The target is 4a-hydroxytetrahydrobiopterin dehydratase from Paracoccus.

Target sequence: MTTPDQPGGLLSEAQVQARLDGLDGWGPSADGKAIARRFNVKGYARAVELANLAAWLGNQLNHHADIRFGWGYCEVSFTSHDAGGLTERDLDGARRLNRVLAEAGTRDA

Starting minibinder: GKYELAELDKYPNGESLVVIYDENGNFVMLAIRNKKGEFSIRAEIKEEYIKKFAKKLGMSLKEARKLYESSFDEFYKKFPDRLKSLQ

Backbone model:
Amino acid sequence: MTTPDQPGGLLSEAQVQARLDGLDGWGPSADGKAIARRFNVKGYARAVELANLAAWLGNQLNHHADIRFGWGYCEVSFTSHDAGGLTERDLDGARRLNRVLAEAGTRDA
Amino acid sequence: GKYELAELDKYPNGESLVVIYDENGNFVMLAIRNKKGEFSIRAEIKEEYIKKFAKKLGMSLKEARKLYESSFDEFYKKFPDRLKSLQ
Repeated sequence: MTTPDQPGGLLSEAQVQARLDGLDGWGPSADGKAIARRFNVKGYARAVELANLAAWLGNQLNHHADIRFGWGYCEVSFTSHDAGGLTERDLDGARRLNRVLAEAGTRDA
Repeated sequence: GKYELAELDKYPNGESLVVIYDENGNFVMLAIRNKKGEFSIRAEIKEEYIKKFAKKLGMSLKEARKLYESSFDEFYKKFPDRLKSLQ
């Protein structure tokens, strides 16, 4: 019984949770205004490559993440600054990143 | 691949601006390194970072922004198999 959108595209907490239920590895920030996923990877080179991939994806979507990385990890975070919280674009970014990584994994076979 | 880092500048808050290159010397990304050694790329890059990048490379702000924005696309055009290395 929730509407899909709010004025300005802002998603309600219930709408965000519904989308997150099918979105492996992503969770809300403490203030509920962002979603993030922390990837554990091997070494520094893999963290750099994942950060670059996430930034590349942001260019393709015209919607960029905040990315933090170091040895063994990369954390990608989406929010819609203009809306003051989460919009469908943030969830779409996360969904697409998961899809790209799943496809890359299947290609390694 | 291996990656190399070069520090371009430091800010008063202890953060530094770094460029990451691939093993062939190609530009890969521009990032901020915090005091704890963690790197970040911001969704909305600050103009001061692009200005430092432009100054270091001896190019206009417009050219530096275009290089920064295009580097992610160029990386995956050159290295399509790099997606296989992400597990």

Every structure and binding outcome here is a computed prediction, and none has been measured.

## Candidate 1: strand 4 and the next loop

Does binding to the target go down with E38F+A43Q?

Prediction: Yes, it goes down.

The binder's Glu38 forms a salt bridge with target Arg68 and a hydrogen bond to target Tyr73. Phenylalanine can make neither and simply rests against Tyr73. In the loop, Gln43 stays beside target His64 but loses alanine's packing and backbone pairing with target Ala65, hydrogen bonding to it differently. Either loss could matter.

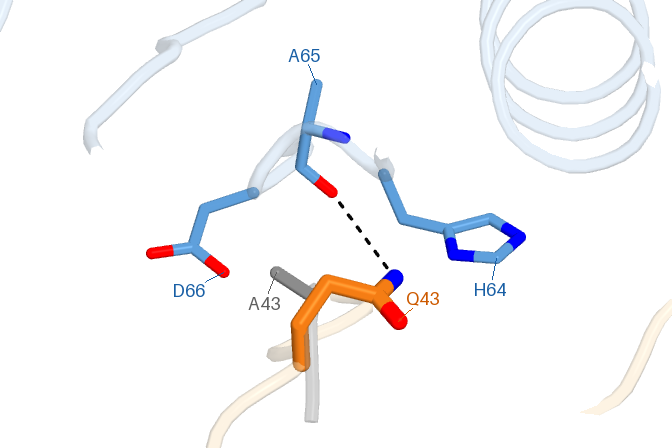
A43Q beside His64, Ala65 and Asp66, with the old side chain gray, the new one orange and target residues blue. In every panel, a dashed line is a polar contact in that particular model; the description keeps to bonds found in a majority of the models.

## Candidate 2: helices 3 and 4

Is the binder improved by Y76R+L83A+L86Y?

Prediction: It appears not; binding worsens.

Binder Tyr76, Leu83 and Leu86 cover a hydrophobic patch that includes target Leu50, Leu53 and Trp56. Arg76 only grazes Trp56, while Ala83 and Tyr86 settle against it, the tyrosine also reaching target Leu57, Arg96 and Val100. These gains may not repay the lost leucine packing, especially as binder Tyr3 and Arg82 lose their polar links to target Glu49.

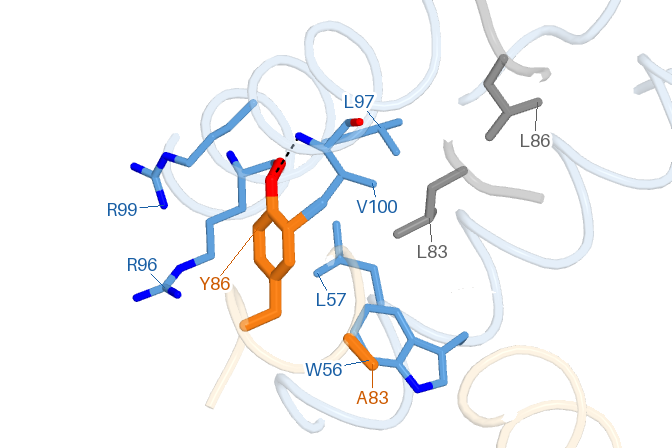
L86Y and L83A near target Trp56, Leu57, Arg96 and Val100, with the old binder overlaid on the new pose.

## Candidate 3: a loop and helix 4

Should A43K+S85I go into the affinity-maturation round?

Prediction: No; it seems to undermine binding severely.

A long, charged lysine replaces binder Ala43, which lies close against the target's backbone at Ala65. Isoleucine cannot supply the hydrogen bond that binder Ser85 gives target Glu49. The candidate has no reliable modelled pose, so crowding and a lost polar contact are only possible explanations.

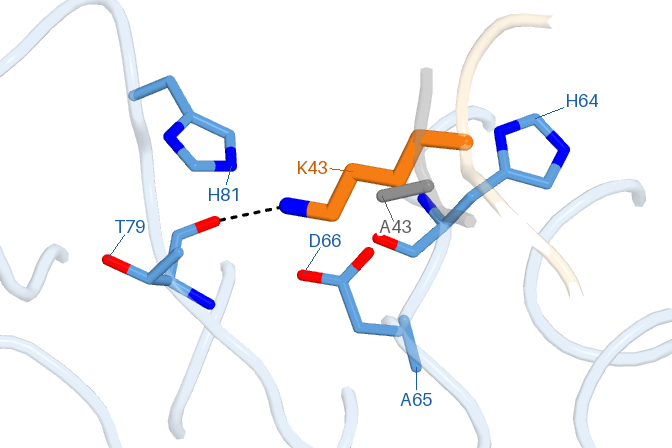
A43K with target His64, Ala65, Asp66 and His81.

## Candidate 4: positions 40 and 43

Does binding survive S40D+A43L intact?

Prediction: No, it weakens.

Binder Ser40 hardly meets the target, whereas Asp40 forms a salt bridge with target Arg68, although binder Arg42 now brings a like charge close by. Leu43 still touches target His64 but gives up alanine's hydrogen bonds to Ala65 and Asp66. Binder Glu69 also loses its hydrogen bond to target Asn59. The new salt bridge apparently cannot offset all this.

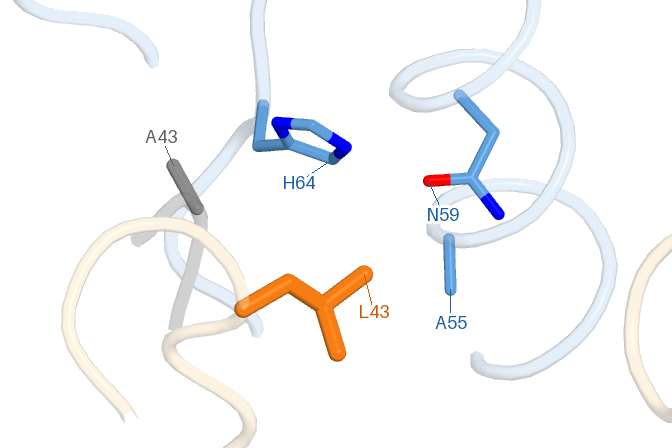
A43L near target Ala55, Asn59 and His64, with the old binder overlaid on the new pose.

## Candidate 5: strand 4 and two helices

Does binding drop after E38S+Y76Q+L83F?

Prediction: Yes, it drops sharply.

Serine removes the charge that pairs binder Glu38 with target Arg68. Glutamine replaces the Tyr76 ring lying on target Leu53 and Trp56, and phenylalanine adds bulk where Leu83 meets target Leu53 and Ala104. No dependable pose emerges, so the damage cannot be traced to one mutation.

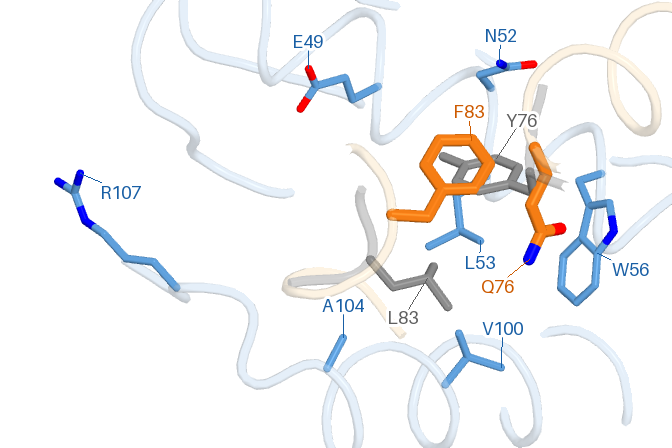
Y76Q and L83F with target Leu53, Trp56 and Ala104.

## Candidate 6: the start of helix 1

Does I45K+K46L make a better binder?

Prediction: It appears so, and by a wide margin.

Neither original binder residue holds a steady contact, and Lys45 makes none either. Leu46, however, packs against target His64, offering the ring a nonpolar surface. Elsewhere, binder Ala31 meets target Phe69 and Phe75 meets target Leu53, while the salt bridge from Glu38 to target Arg68 is among the losses. Leu46 is a plausible contributor, but the mutations are not tested separately. Both carry forward in the new incumbent, the best design so far.

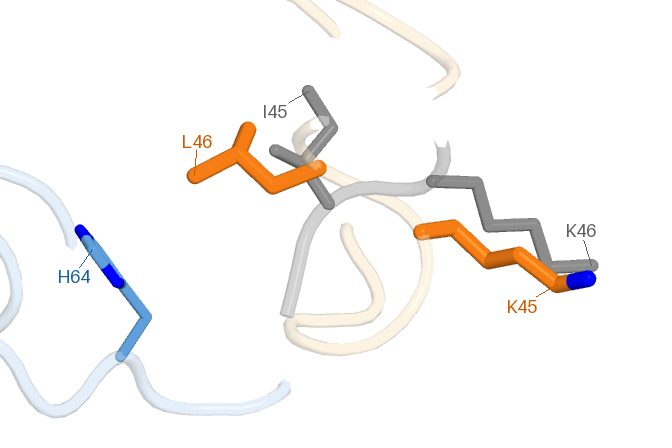
K46L and I45K with target His64, the old binder overlaid on the new pose.

## Candidate 7: positions 73 and 85

Does D73T+S85Y belong in the next round of maturation?

Prediction: Yes; it seems to boost binding.

In the incumbent, Asp73 has no lasting target contact. Thr73 packs against target Asn52 and forms a backbone hydrogen bond with it, which may help secure this loop. Position 85 trades a glancing contact with target Arg46 for one with Arg99. Binder Tyr68 also takes over from Phe72 against target Asn59. Both mutations join the incumbent.

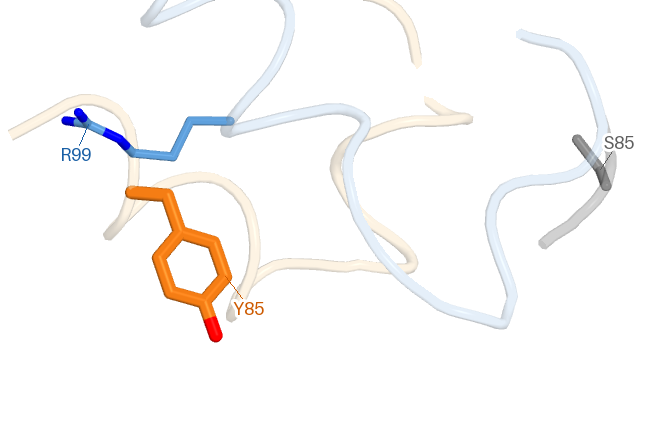
S85Y beside target Arg99, with the old binder overlaid on the new pose.

## Candidate 8: strand 3, a loop and helix 4

Does binding hold up under M29F+E44K+L86M?

Prediction: No, it weakens greatly.

Binder Met29 fits against target Ala51, Asn52 and Phe69; the more rigid Phe29 exchanges Asn52 for Ala55. Lys44 reverses a charge and loses glutamate's hydrogen bond to target His81. Met86 leaves target Trp56 for Leu50 and Leu101. Any of these could hurt, and a restored salt bridge from binder Arg82 to target Glu49 does not rescue the candidate.

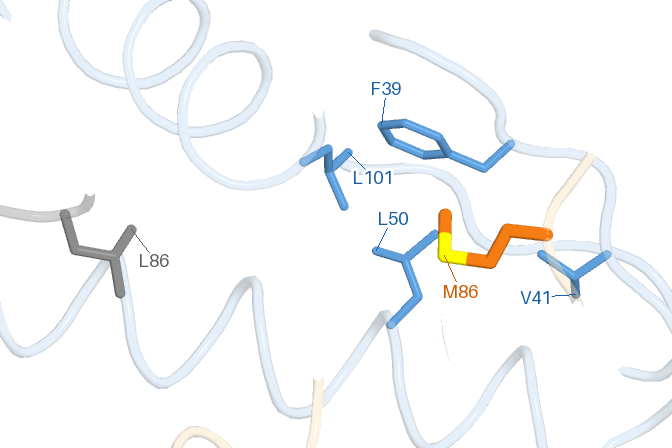
L86M near target Leu50 and Leu101, with the old binder overlaid on the new pose.

## Candidate 9: positions 41 and 43

Is binding to the target reduced by I41K+A43I?

Prediction: Yes, it falls steeply.

Binder Ile41 pairs backbone to backbone with target Ile67 and packs against it. Lysine would put a charge on this hydrophobic surface, while branched Ile43 could crowd the loop near target His64 and Asp66. Both explanations are tentative because the candidate finds no convincing pose.

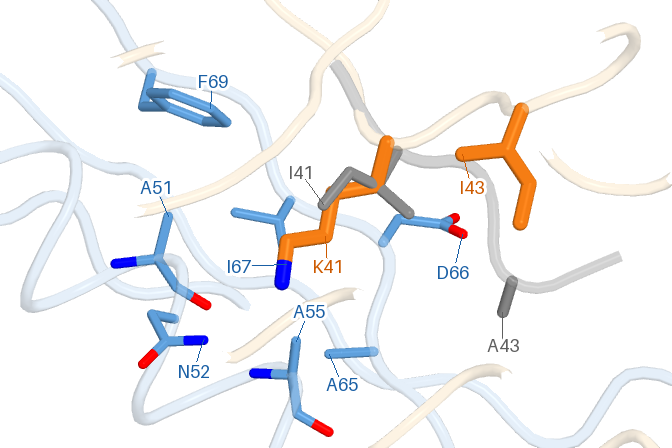
I41K and A43I overlaid on the earlier design's pose, near target Ala65, Asp66, Ile67 and Phe69.

## Candidate 10: strand 3 and helix 2

Is L30A+Y68Q+E69R an improvement?

Prediction: Apparently not; binding gets worse.

Binder Tyr68 and Glu69 both lean on target Asn59, with Tyr68 adding a backbone hydrogen bond. Neither replacement keeps a steady contact, which may explain the decline despite a new salt bridge from binder Asp81 to target Arg107. Position 30 stays off the interface, though shrinking its leucine could loosen the binder's own fold.

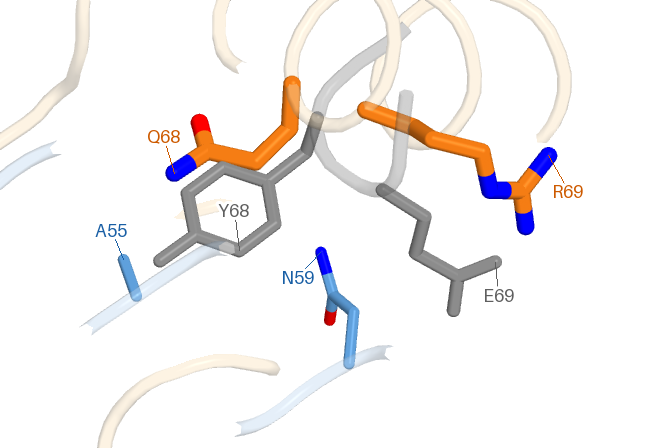
E69R and Y68Q with target Ala55 and Asn59.

## Candidate 11: strand 4 and helix 4

Should I41V+R82K go forward for affinity maturation?

Prediction: It is optional; binding seems about the same.

Binder Val41, one carbon shorter than isoleucine, loses the side-chain packing on target Ile67 but preserves the backbone pairing. Lys82 gives up arginine's contact with target Val100. Both lost contacts look dispensable, and the incumbent stays.

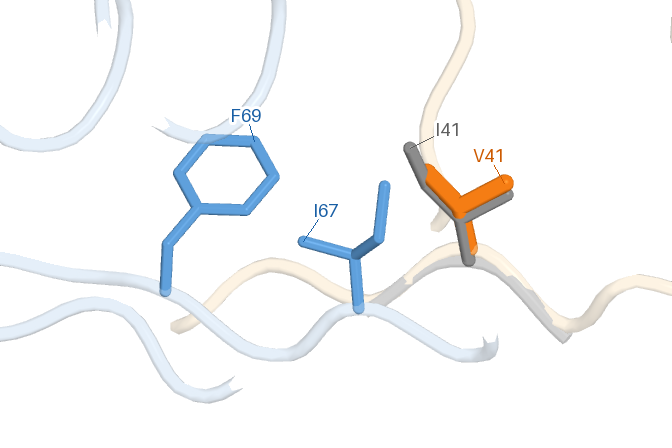
I41V beside target Ile67 and Phe69.

## Candidate 12: strands 1 and 4

Does binding come through Y3R+F39Y+S40Y unharmed?

Prediction: No, it is weaker.

Binder Tyr3 packs on target Ala45 and Val48 and hydrogen bonds to Glu49. Arg3 merely brushes Val48 and forms no salt bridge with that glutamate. Tyr39 keeps phenylalanine's contacts with target Tyr44 and Phe69, and Tyr40 adds packing on target Arg68. Losing Tyr3 is the likeliest cost, though binder Glu69 also leaves target Asn59.

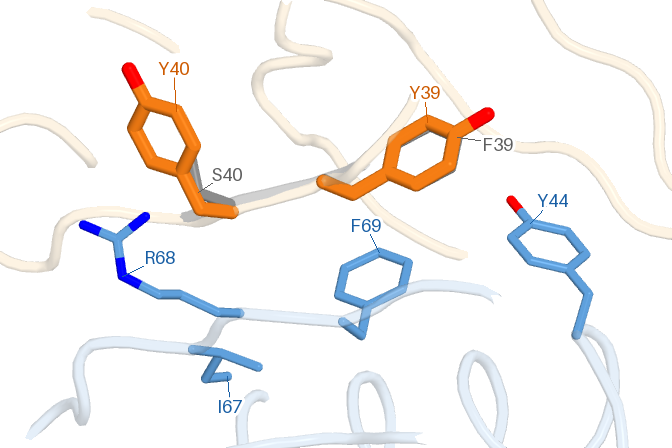
F39Y and S40Y with target Tyr44, Ile67, Arg68 and Phe69.

## Candidate 13: positions 5, 41 and 42

Does binding decline with L5A+I41V+R42N?

Prediction: No, it goes up instead.

Ala5 drops the binder's faint contact with target Tyr44, and Val41 again keeps only the backbone pairing with target Ile67. Asn42, like the arginine before it, just skims target Asp66. The contacts do not explain the gain, although removing a positive charge near target Arg68 might help. All three mutations enter the incumbent.

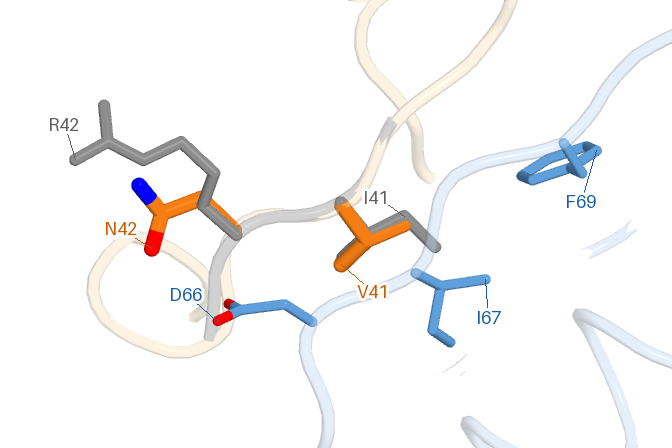
I41V and R42N with target Asp66, Ile67 and Phe69.

## Candidate 14: helices 1 and 4

Does the binder benefit from E47N+Y85S?

Prediction: It appears not; little changes.

Binder position 47 has no steady contact either way. In the current incumbent, Tyr85 packs against target Arg99 and Glu103 and hydrogen bonds to Arg96 and Glu103. Serine loses all of this with no clear penalty, suggesting that these contacts add little. The incumbent is retained.

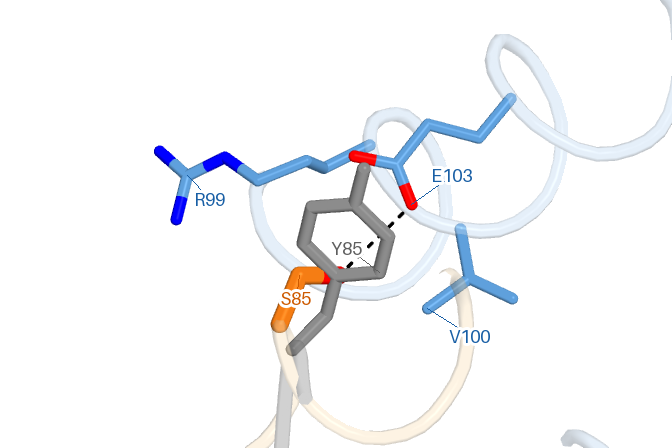
Y85S with target Arg99, Val100 and Glu103.

## Candidate 15: the start of strand 4

Is E38D+F39G worth including in affinity maturation?

Prediction: No; it seems to erode binding badly.

Binder Asp38 engages target Tyr73 more closely than glutamate does. Gly39 keeps the backbone pairing with target Phe69 but has no ring to pack against Tyr44 and Phe69, and its flexibility may unsettle the strand. The pose shifts, and binder Met29, Ala43 and Glu44 lose contacts too. The missing ring is the probable cause.

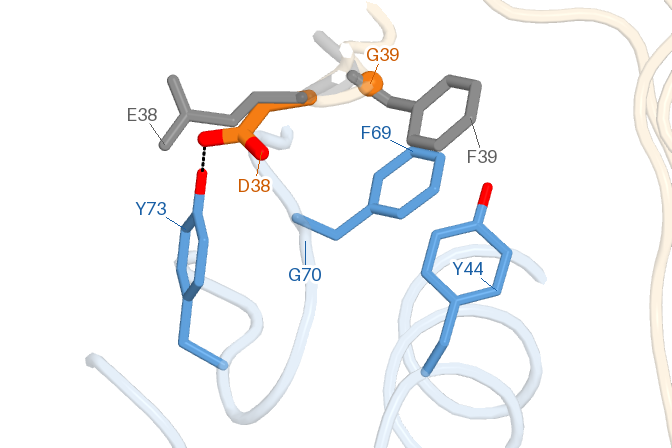
F39G and E38D with target Tyr44, Phe69 and Tyr73.

## Candidate 16: strand 4 and the next loop

Is binding preserved with V41I+A43P?

Prediction: No, it weakens.

Binder Ile41 regains its packing on target Ile67. Pro43 nestles against target His64, Ala65 and Asp66, but proline has no backbone NH, and the hydrogen bond to Asp66 disappears. That may outweigh the extra packing, as may the contacts lost by binder Ala31 with target Phe69 and by Tyr68 with target Asn59.

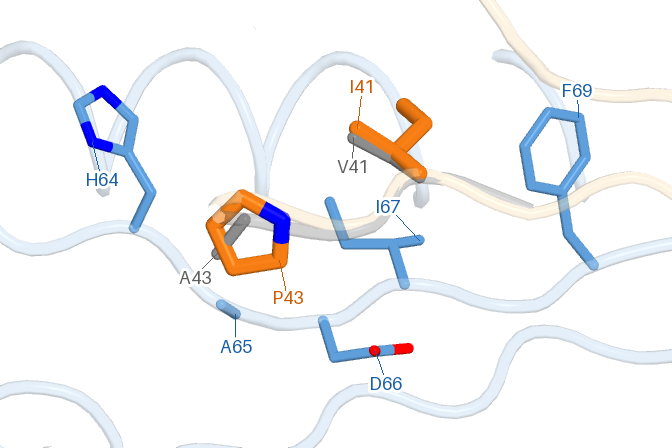
A43P and V41I with target His64, Ala65, Asp66, Ile67 and Phe69.

## What the target wants

The best design is candidate 13, which carries L5A+I41V+R42N+I45K+K46L+D73T+S85Y. It has a confidently modelled interface and is predicted to bind far better than the start.

Final sequence: GKYEAAELDKYPNGESLVVIYDENGNFVMLAIRNKKGEFSVNAEKLEEYIKKFAKKLGMSLKEARKLYESSFTEFYKKFPDRLKYLQ

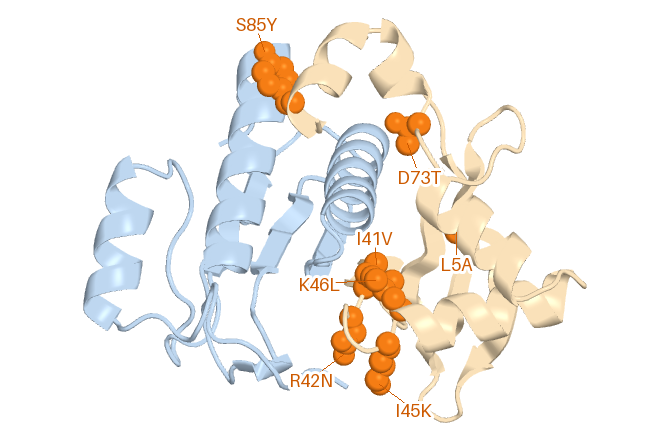
The final complex, with the target pale blue, the binder pale orange and side chains that differ from the start as orange spheres.

The predictions favor a binder strand paired with the target's backbone at Ile67 and Phe69. They point to an aromatic ring at binder position 39, backed by Ile20, Met29 and Ala31 around target Phe69, and to valine or isoleucine at 41. Position 43 seems to need a small residue with a free backbone NH: every candidate replacing its alanine fares worse, though each carries another mutation too. Nearby, the favored design puts Leu46 against target His64 and Glu44 against His81.

Along the target's helix, the predictions favor binder Tyr3 at Val48 and Glu49, Thr73 at Asn52, and Tyr68 at Asn59. Hydrophobic side chains at binder positions 72, 76, 83 and 86 cover target Leu53 and Trp56. Positions 47, 82 and 85 look more forgiving.

The changes to avoid, judging from these combined mutations, are bulk or proline at 43, lysine at 41 or 44, and loss of the rings at 3, 39, 68 or 76. A new salt bridge does not guarantee stronger predicted binding when it comes at the expense of existing packing or backbone hydrogen bonds.